Researcher: The binder covers a largely hydrophobic patch of a diguanylate cyclase from Pseudomonadota, formed by several strands and the helices beside them.

The target sequence is: MALGIMQSENENFAIVSLDIDHFKSVNDTYGHDAGDKVLSNLAKKIKTLSRDDDIVCRVGGEEFLILLPSLSLKSAEEFAKRLRKEVEQMKFEIVGHITISLGVAYWNRDTGDIKGVLKIADEMLYKAKHNGRNRVEA

The starting design, an 85-residue minibinder, is: MKNIDFGPDRENGMVYVEIVPKVEDGKAVSFELRINGKIFPVDVEEFKKDLALTYAFFEFLMSSGRKVKSPYVDVPEEKLRELLQ

Here is the predicted structure of the unmutated complex.
């Protein structure tokens, strides 16, 4: 049912999967209260750059998933690159500066495997982390 | 409407909400909204009605085998007040 709703309401969408680089070190160095503030402020920054219909969801300890309805792969990659750059330029209280790594995936009705799109986003995130972090892979 | 204090984690009419699904057999059977240190259980049908795309996305995540723990979503304050009535 839920997958049918997403498919019936959208001709396409993109998924951005992101992780905070070295977040364990942030918690280990500055404590979990500081880490929680980083997560909250990152979530607010993501929402500031997002459209009203975008869904920003934190999953797990330091990972975010962003649903971008009706956005092309190119536009989703541009969103992710802007987010990466803006986060790199943010100053977080206590912690200072952090970076994020992002993976982008795209689905459309004609060619997409809706169950595979999250796997692709995760694979791109993994690639970003292994290609040096602080980067977008699409 | 009850006098709910959504706390300081909000901006421009949006409230930062942790939405925690309670899952049985891979399906959400209820949701908990955690706002400003308080827990508000929400019926699945009311959640689906008021936040349909958010619900669909959570169901998509759960059906993929993805562990959905401590998810946070920005929700319009007016929608929250409608949902929590």
């Amino acid at each position: 049912m839920a997958l049918g709703i997403m498919q019936s309401e959208n001709e396409n969408f993109a998924i951005v999967s992101l992780d905070i680089d070295h977040f364990k070190s942030v918690n280990d160095t500055y404590g979990h209260d500081a880490g929680d503030k980083v997560l909250s402020n990152l979530a607010k920054k993501i929402k500031t750059l997002s459209r009203d219909d975008d869904i920003v969801c934190r999953v797990g300890g330091e990972e975010f998933l962003i649903l971008l309805p009706s956005l092309s792969l190119k536009s989703a990659e541009e969103f992710a690159k802007r987010l990466r750059k803006e986060v790199e330029q943010m100053k977080f209280e206590i912690v200072g500066h952090i970076t994020i790594s992002l993976g982008v995936a795209y689905w459309n009705r004609d060619t997409g495997d809706i169950k595979g799109v999250l796997k692709i986003a995760d694979e791109m995130l993994y690639k970003a982390k292994h290609n040096g972090r602080n980067r977008v892979e699409a | 409407m009850k006098n709910i204090d959504f706390g300081p984690d909000r901006e421009n009419g949006m409230v930062y909400v942790e939405i925690v699904p309670k899952v049985e057999d891979g399906k959400a059977v209820s949701f908990e909204l955690r706002i400003n240190g308080k827990i508000f259980p929400v019926d699945v049908e009311e959640f689906k009605k008021d936040l349909a795309l958010t619900y669909a996305f959570f169901e998509f995540l759960m059906s993929s085998g993805r562990k959905v723990k401590s998810p946070y979503v920005d929700v319009p304050e007016e929608k929250l007040r409608e949902l929590l009535q």

How do they meet?

Modeller: The binder's second helix lays Leu53, Phe57, Phe60 and Leu61 across the patch, while its Arg66 forms a salt bridge with target Asp122. All structures and binding effects here come from computation rather than measurement. Each design is compared with the parent, the best design so far.

Researcher: Is this binder improved by Tyr72Gln?

Modeller: It appears not; predicted binding hardly changes. In the binder's fourth strand, tyrosine grazes target Val56, whereas glutamine lies against target Arg58 and hydrogen-bonds to it, including backbone to backbone. Binder Asp74 also gains a salt bridge with target Lys47. These additions bring no clear benefit, and the parent stays.

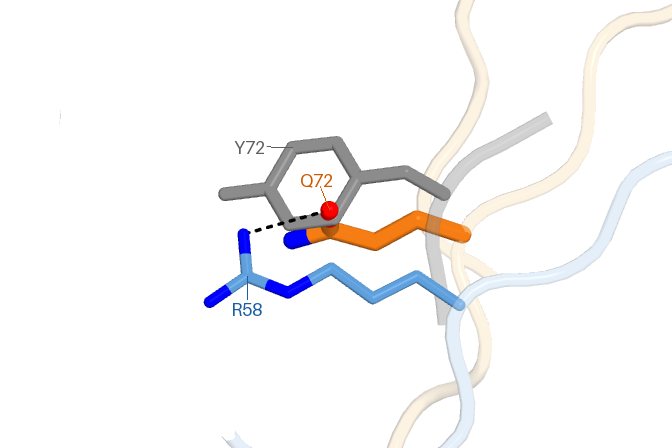
Tyr72Gln beside target Arg58, with the old side chain gray, the new one orange and target residues blue. Dashes in these pictures mark polar contacts in a single prediction; the text goes by what most predictions agree on, which may be fewer bonds.

Researcher: How is the thermodynamic favourability of binding affected by Lys69Met?

Modeller: It is predicted to be essentially unaffected, so lysine stays. On the same strand, lysine skims target Arg58, Val59 and Gly60. Methionine rests against Arg58 and Gly60, with a backbone hydrogen bond to Arg58, but again closer contact gives no evident advantage.

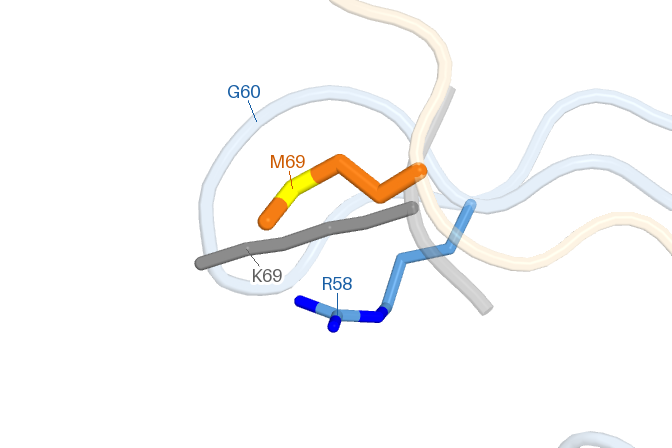
Lys69Met near target Arg58 and Gly60, with the old binder laid onto the new pose.

Researcher: If you tried Phe57Leu, what outcome for binding would you anticipate?

Modeller: A predicted decline. Phenylalanine reaches from the second helix to target Met6, Ile15, Ile55, Cys57, Leu65 and Leu67. The leucine design cannot be placed reliably, so its contacts are unknown, but a smaller side chain probably cannot span this broad site.

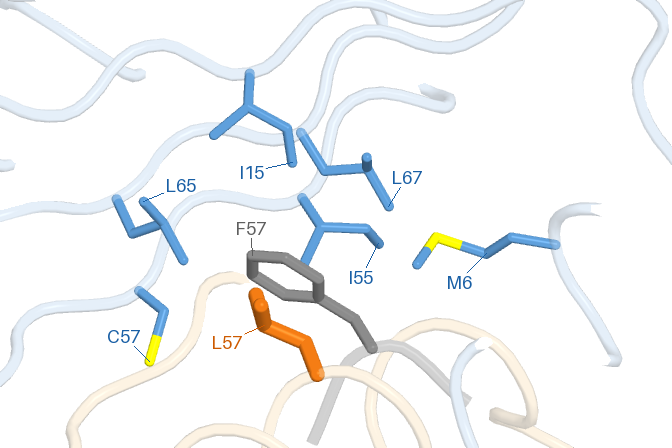
Phe57Leu among target Met6, Ile15, Ile55, Cys57, Leu65 and Leu67.

Researcher: Is the binder improved by Ser64Glu?

Modeller: It appears not; computed binding is about level. Serine, late in the second helix, only brushes target Leu118, and glutamate meets it more fully. Binder Phe60 trades target Val117 for Lys115, binder Tyr72 gains a backbone hydrogen bond to target Val56, and binder Arg66 leaves target Leu65. These shifts may cancel, and serine stays.

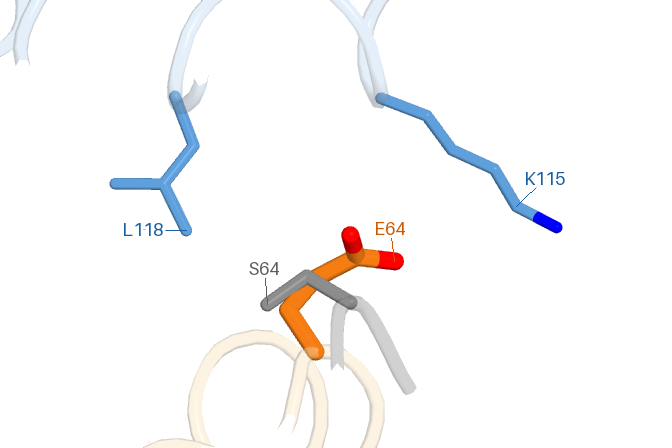
Ser64Glu beside target Lys115 and Leu118.

Researcher: How does Leu61Glu affect the favourability of binding?

Modeller: It is predicted to fall sharply. This helix leucine sits against target Cys57, Leu65 and Leu118. No dependable arrangement emerges for the glutamate design, plausibly because burying a charge among nonpolar side chains is costly.

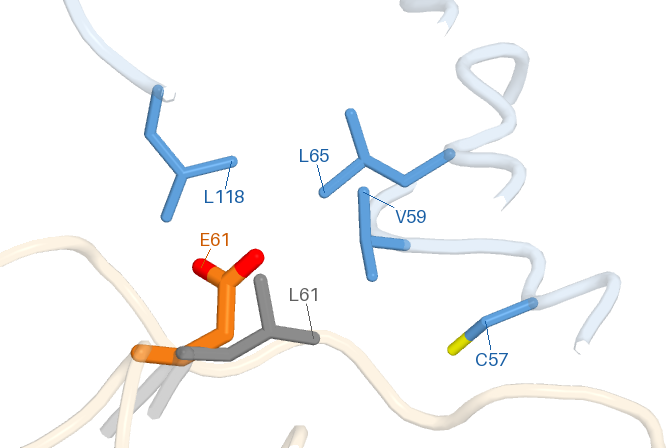
Leu61Glu laid onto the parent's pose, with target Cys57, Val59, Leu65 and Leu118.

Researcher: What would you anticipate from Leu53Phe?

Modeller: A decline in modelled binding. Earlier in the same helix, this leucine fits against target Ile55 and Leu67. How the new design would sit is uncertain; the ring is still hydrophobic, but may be too bulky here.

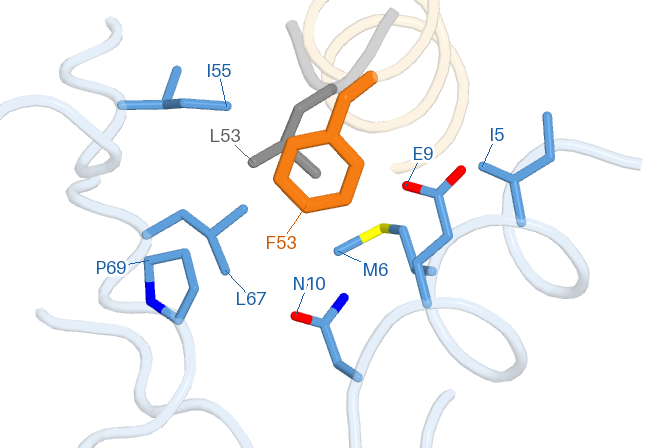
Leu53Phe with surrounding target residues, including Met6, Ile55 and Leu67.

Researcher: Does Phe58Pro improve the binder?

Modeller: It appears not; predicted binding worsens. Phenylalanine touches target Cys57, and the proline design has no trustworthy placement. Proline removes the ring and lacks the backbone hydrogen-bond donor a helix relies on, so either could matter.

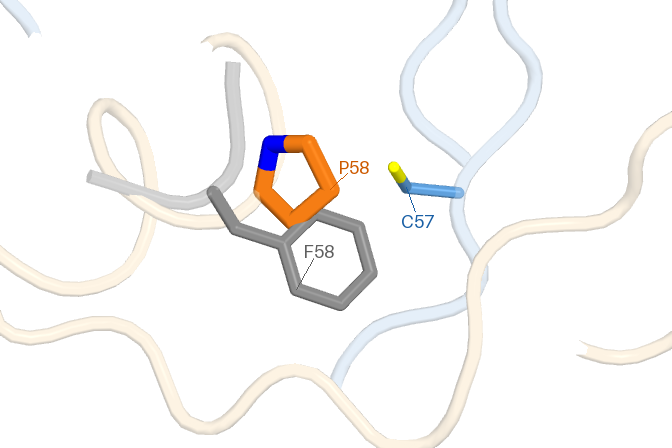
Phe58Pro beside target Cys57.

Researcher: How is favourability affected by Phe58Gln?

Modeller: It is computed to go down, again without a reliable model of the complex. Glutamine suits helices well, so helix disruption alone would not explain both results. More likely the hydrophobic ring matters, whether against target Cys57 or within the binder's own fold.

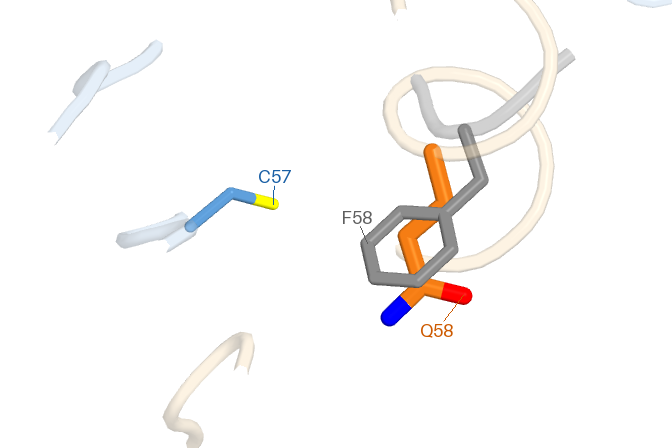
Phe58Gln beside target Cys57.

Researcher: If you tried Phe57Ile, what would you expect?

Modeller: A large predicted decline. The parent's ring stretches from target Met6 to Leu65 and Leu67, while the isoleucine design's position is unresolved. Isoleucine lacks that reach, and its branching near the backbone suits a helix less well, perhaps explaining a steeper drop than with leucine.

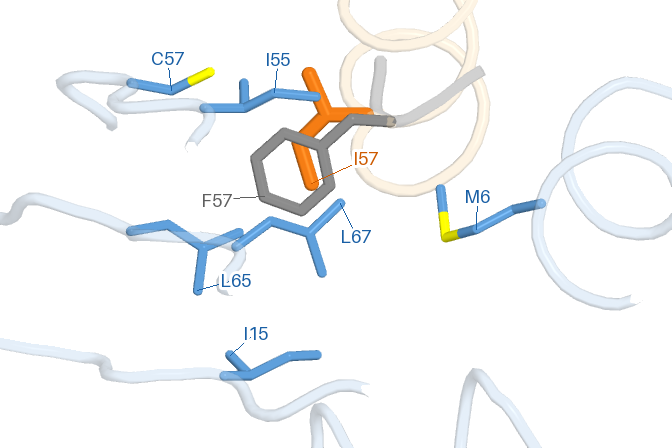
Phe57Ile among target Met6, Ile15, Ile55, Cys57, Leu65 and Leu67.

Researcher: Is the binder improved by Arg66Lys?

Modeller: It appears so; predicted binding strengthens, and this design becomes the parent. In the loop after the helix, lysine keeps arginine's contacts with target Val59 and Leu65 and its salt bridge to Asp122, and adds one to target Glu63. The shorter side chain may place its charge better between these acids. Binder Tyr16 also gains contact with target Lys47, while binder Phe60 loses target Ile114.

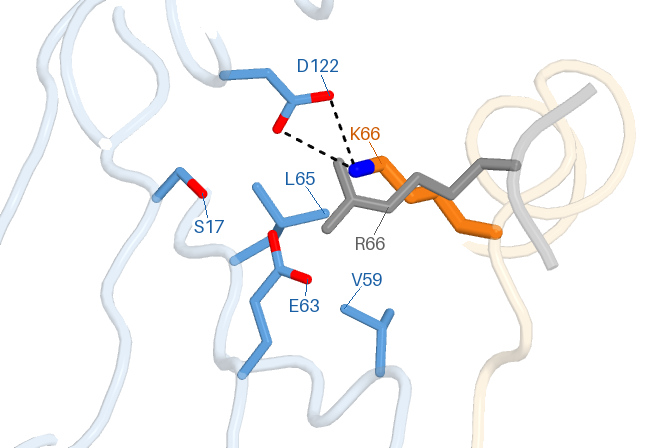
Arg66Lys with target Ser17, Val59, Glu63, Leu65 and Asp122.

Researcher: What does Ser64Lys do to the favourability of binding?

Modeller: It drops steeply in the prediction. Serine has only glancing contact with target Leu118, and the lysine design cannot be positioned with confidence. Since glutamate is tolerated, size alone seems an unlikely cause; repulsion from nearby target Lys115 is one possibility.

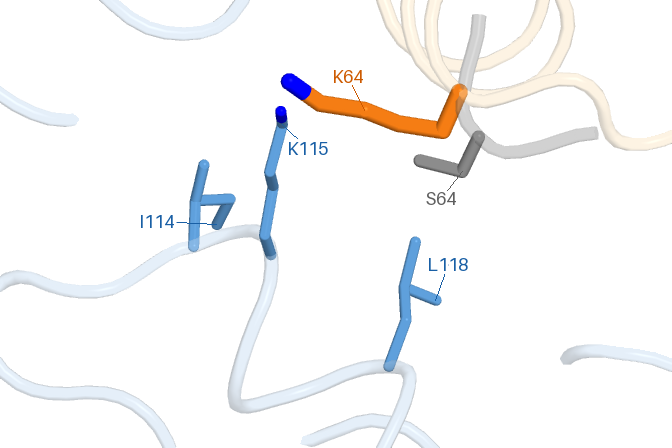
Ser64Lys near target Ile114, Lys115 and Leu118.

Researcher: What outcome would you anticipate for Lys67Val?

Modeller: A decline in computed binding. Either residue at this loop position makes a backbone hydrogen bond with target Gly60, and binder Phe60 even regains target Ile114. The contacts do not explain the loss.

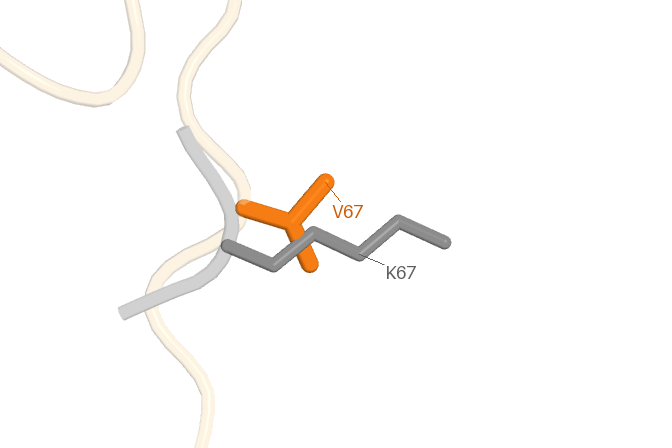
Lys67Val, with no target residue close enough to be drawn.

Researcher: Is the binder improved by Pro71Phe?

Modeller: It appears so, by a large predicted margin, and the new parent carries Arg66Lys+Pro71Phe. Proline in the fourth strand touches target Cys57; phenylalanine also covers target Ile55, and neighbouring binder Ser70 gains a backbone hydrogen bond to target Arg58. Wider hydrophobic coverage and better strand pairing may both contribute. Elsewhere, binder Phe57 and Phe60 pick up target Ile15 and Ile114 respectively, while binder Phe58 loses target Cys57 and binder Lys66 loses target Val59.

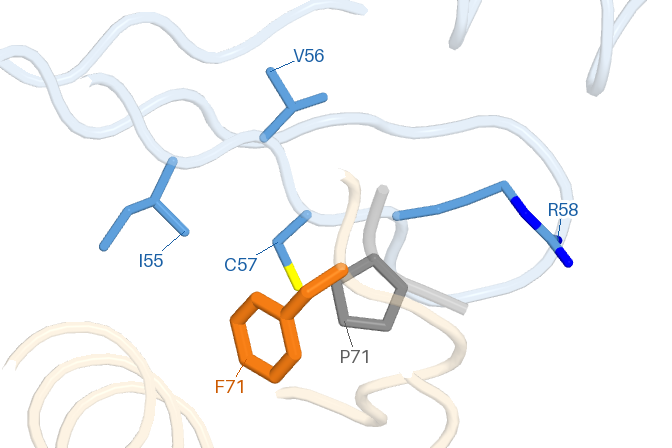
Pro71Phe beside target Ile55, Val56, Cys57 and Arg58.

Researcher: How is favourability affected by Leu61Phe?

Modeller: It is predicted to go down. The ring keeps leucine's contacts with target Cys57, Leu65 and Leu118, and binder Tyr72 gains a hydrogen bond to target Arg58. However, binder Leu53 loses target Ile55 and Leu67, and binder Met14 loses target Asp52. The extra bulk may lever other parts of the binder away.

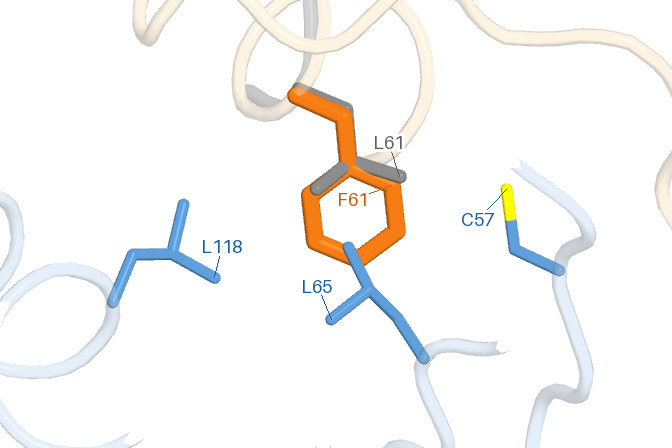
Leu61Phe among target Cys57, Leu65 and Leu118.

Researcher: If you tried Phe71Leu, what would you anticipate?

Modeller: Essentially no predicted change, so phenylalanine stays. Leucine keeps target Cys57 but not Ile55, and binder Lys69 loses target Val59. In return, binder Tyr16 hydrogen-bonds to the backbone of target Lys44, and binder Phe57 and Lys66 reach target Leu65 and Val59 respectively. The advantage over proline therefore seems not to require an aromatic ring.

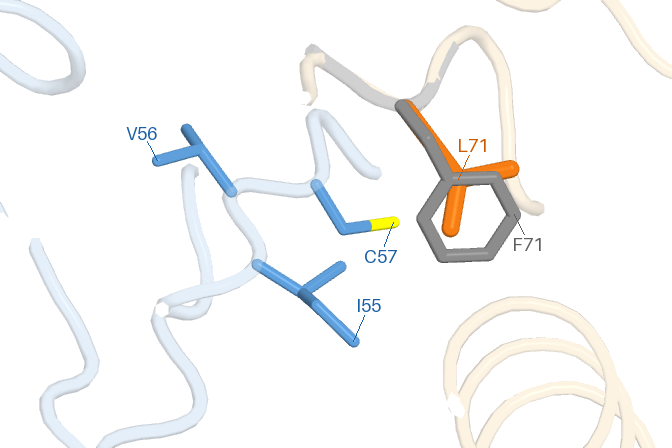
Phe71Leu beside target Ile55, Val56 and Cys57.

Researcher: Does Phe57Arg improve the binder?

Modeller: It appears not; modelled binding weakens. Arginine retains target Ile55 and Leu67 and hydrogen-bonds to the backbone of target Asp53, but gives up Ile15. Binder Leu53 also loses target Ile55 and Leu67, and binder Met14 loses target Asp52. The polar bond apparently cannot repay the lost packing.

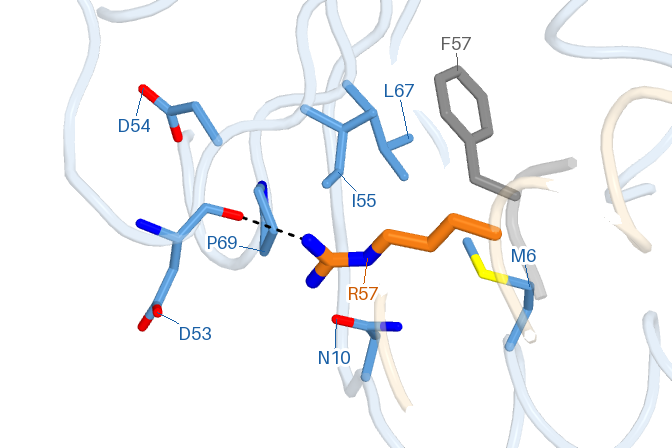
Phe57Arg with nearby target residues, including Asp53, Ile55 and Leu67.

Researcher: How does Ala56Asn affect favourability?

Modeller: It is computed to stay about the same, and alanine is retained. From the second helix, alanine touches target Ala2, Ile5 and Met6. Asparagine meets target Leu3 instead, and binder Glu59 loses target Ala2, suggesting that this edge of the interface tolerates rearrangement.

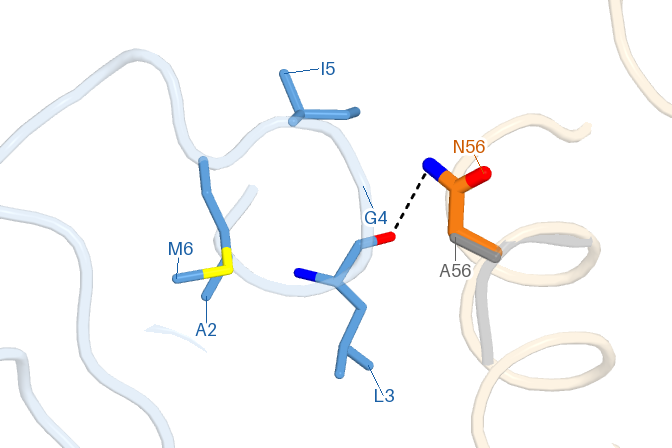
Ala56Asn beside target Ala2, Leu3, Gly4, Ile5 and Met6.

Researcher: What would you expect from Tyr72Phe?

Modeller: Essentially no change in predicted binding, so tyrosine stays. Both residues lie against target Ala43 and Val56 and form a backbone hydrogen bond with Val56. The hydroxyl seems to contribute little.

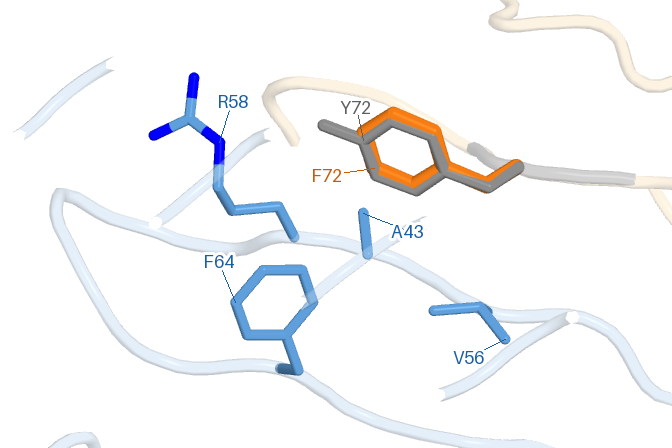
Tyr72Phe with target Ala43, Val56, Arg58 and Phe64.

Researcher: Which design is best overall?

Modeller: Arg66Lys+Pro71Phe, which is predicted to bind far better than the starting design and has a confidently modelled interface.

Its sequence is: MKNIDFGPDRENGMVYVEIVPKVEDGKAVSFELRINGKIFPVDVEEFKKDLALTYAFFEFLMSSGKKVKSFYVDVPEEKLRELLQ

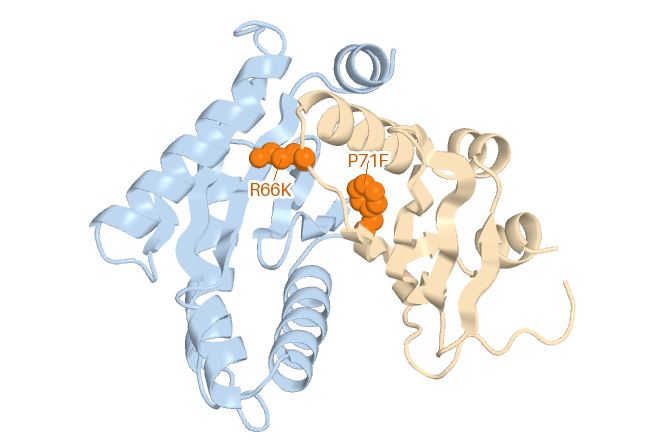
The whole complex, with the target pale blue, the binder pale orange and the Arg66Lys+Pro71Phe side chains as orange spheres.

Researcher: What does this target want from a binder?

Modeller: The predictions favour a closely fitted hydrophobic helix face, with a strand alongside that pairs with the target's backbone at Val56 and Arg58. On the binder's helix, that means leucine at 53 and 61 and phenylalanine at 57 and 58. Binder Phe60 also lies against the target's helices, though no substitution tests it. In the binder's strand, phenylalanine at 71 is strongly preferred to proline, and leucine does about as well. Lysine is favoured over arginine at 66, near target Asp122 and Glu63, although only the Asp122 salt bridge persists in the best design.

Binder positions 56, 69 and 72 tolerate the substitutions tried, without gain. The predictions argue against charge at 57 or 61, smaller aliphatic residues at 57, aromatic bulk at 53 or 61, proline or glutamine at 58, lysine at 64 and valine at 67.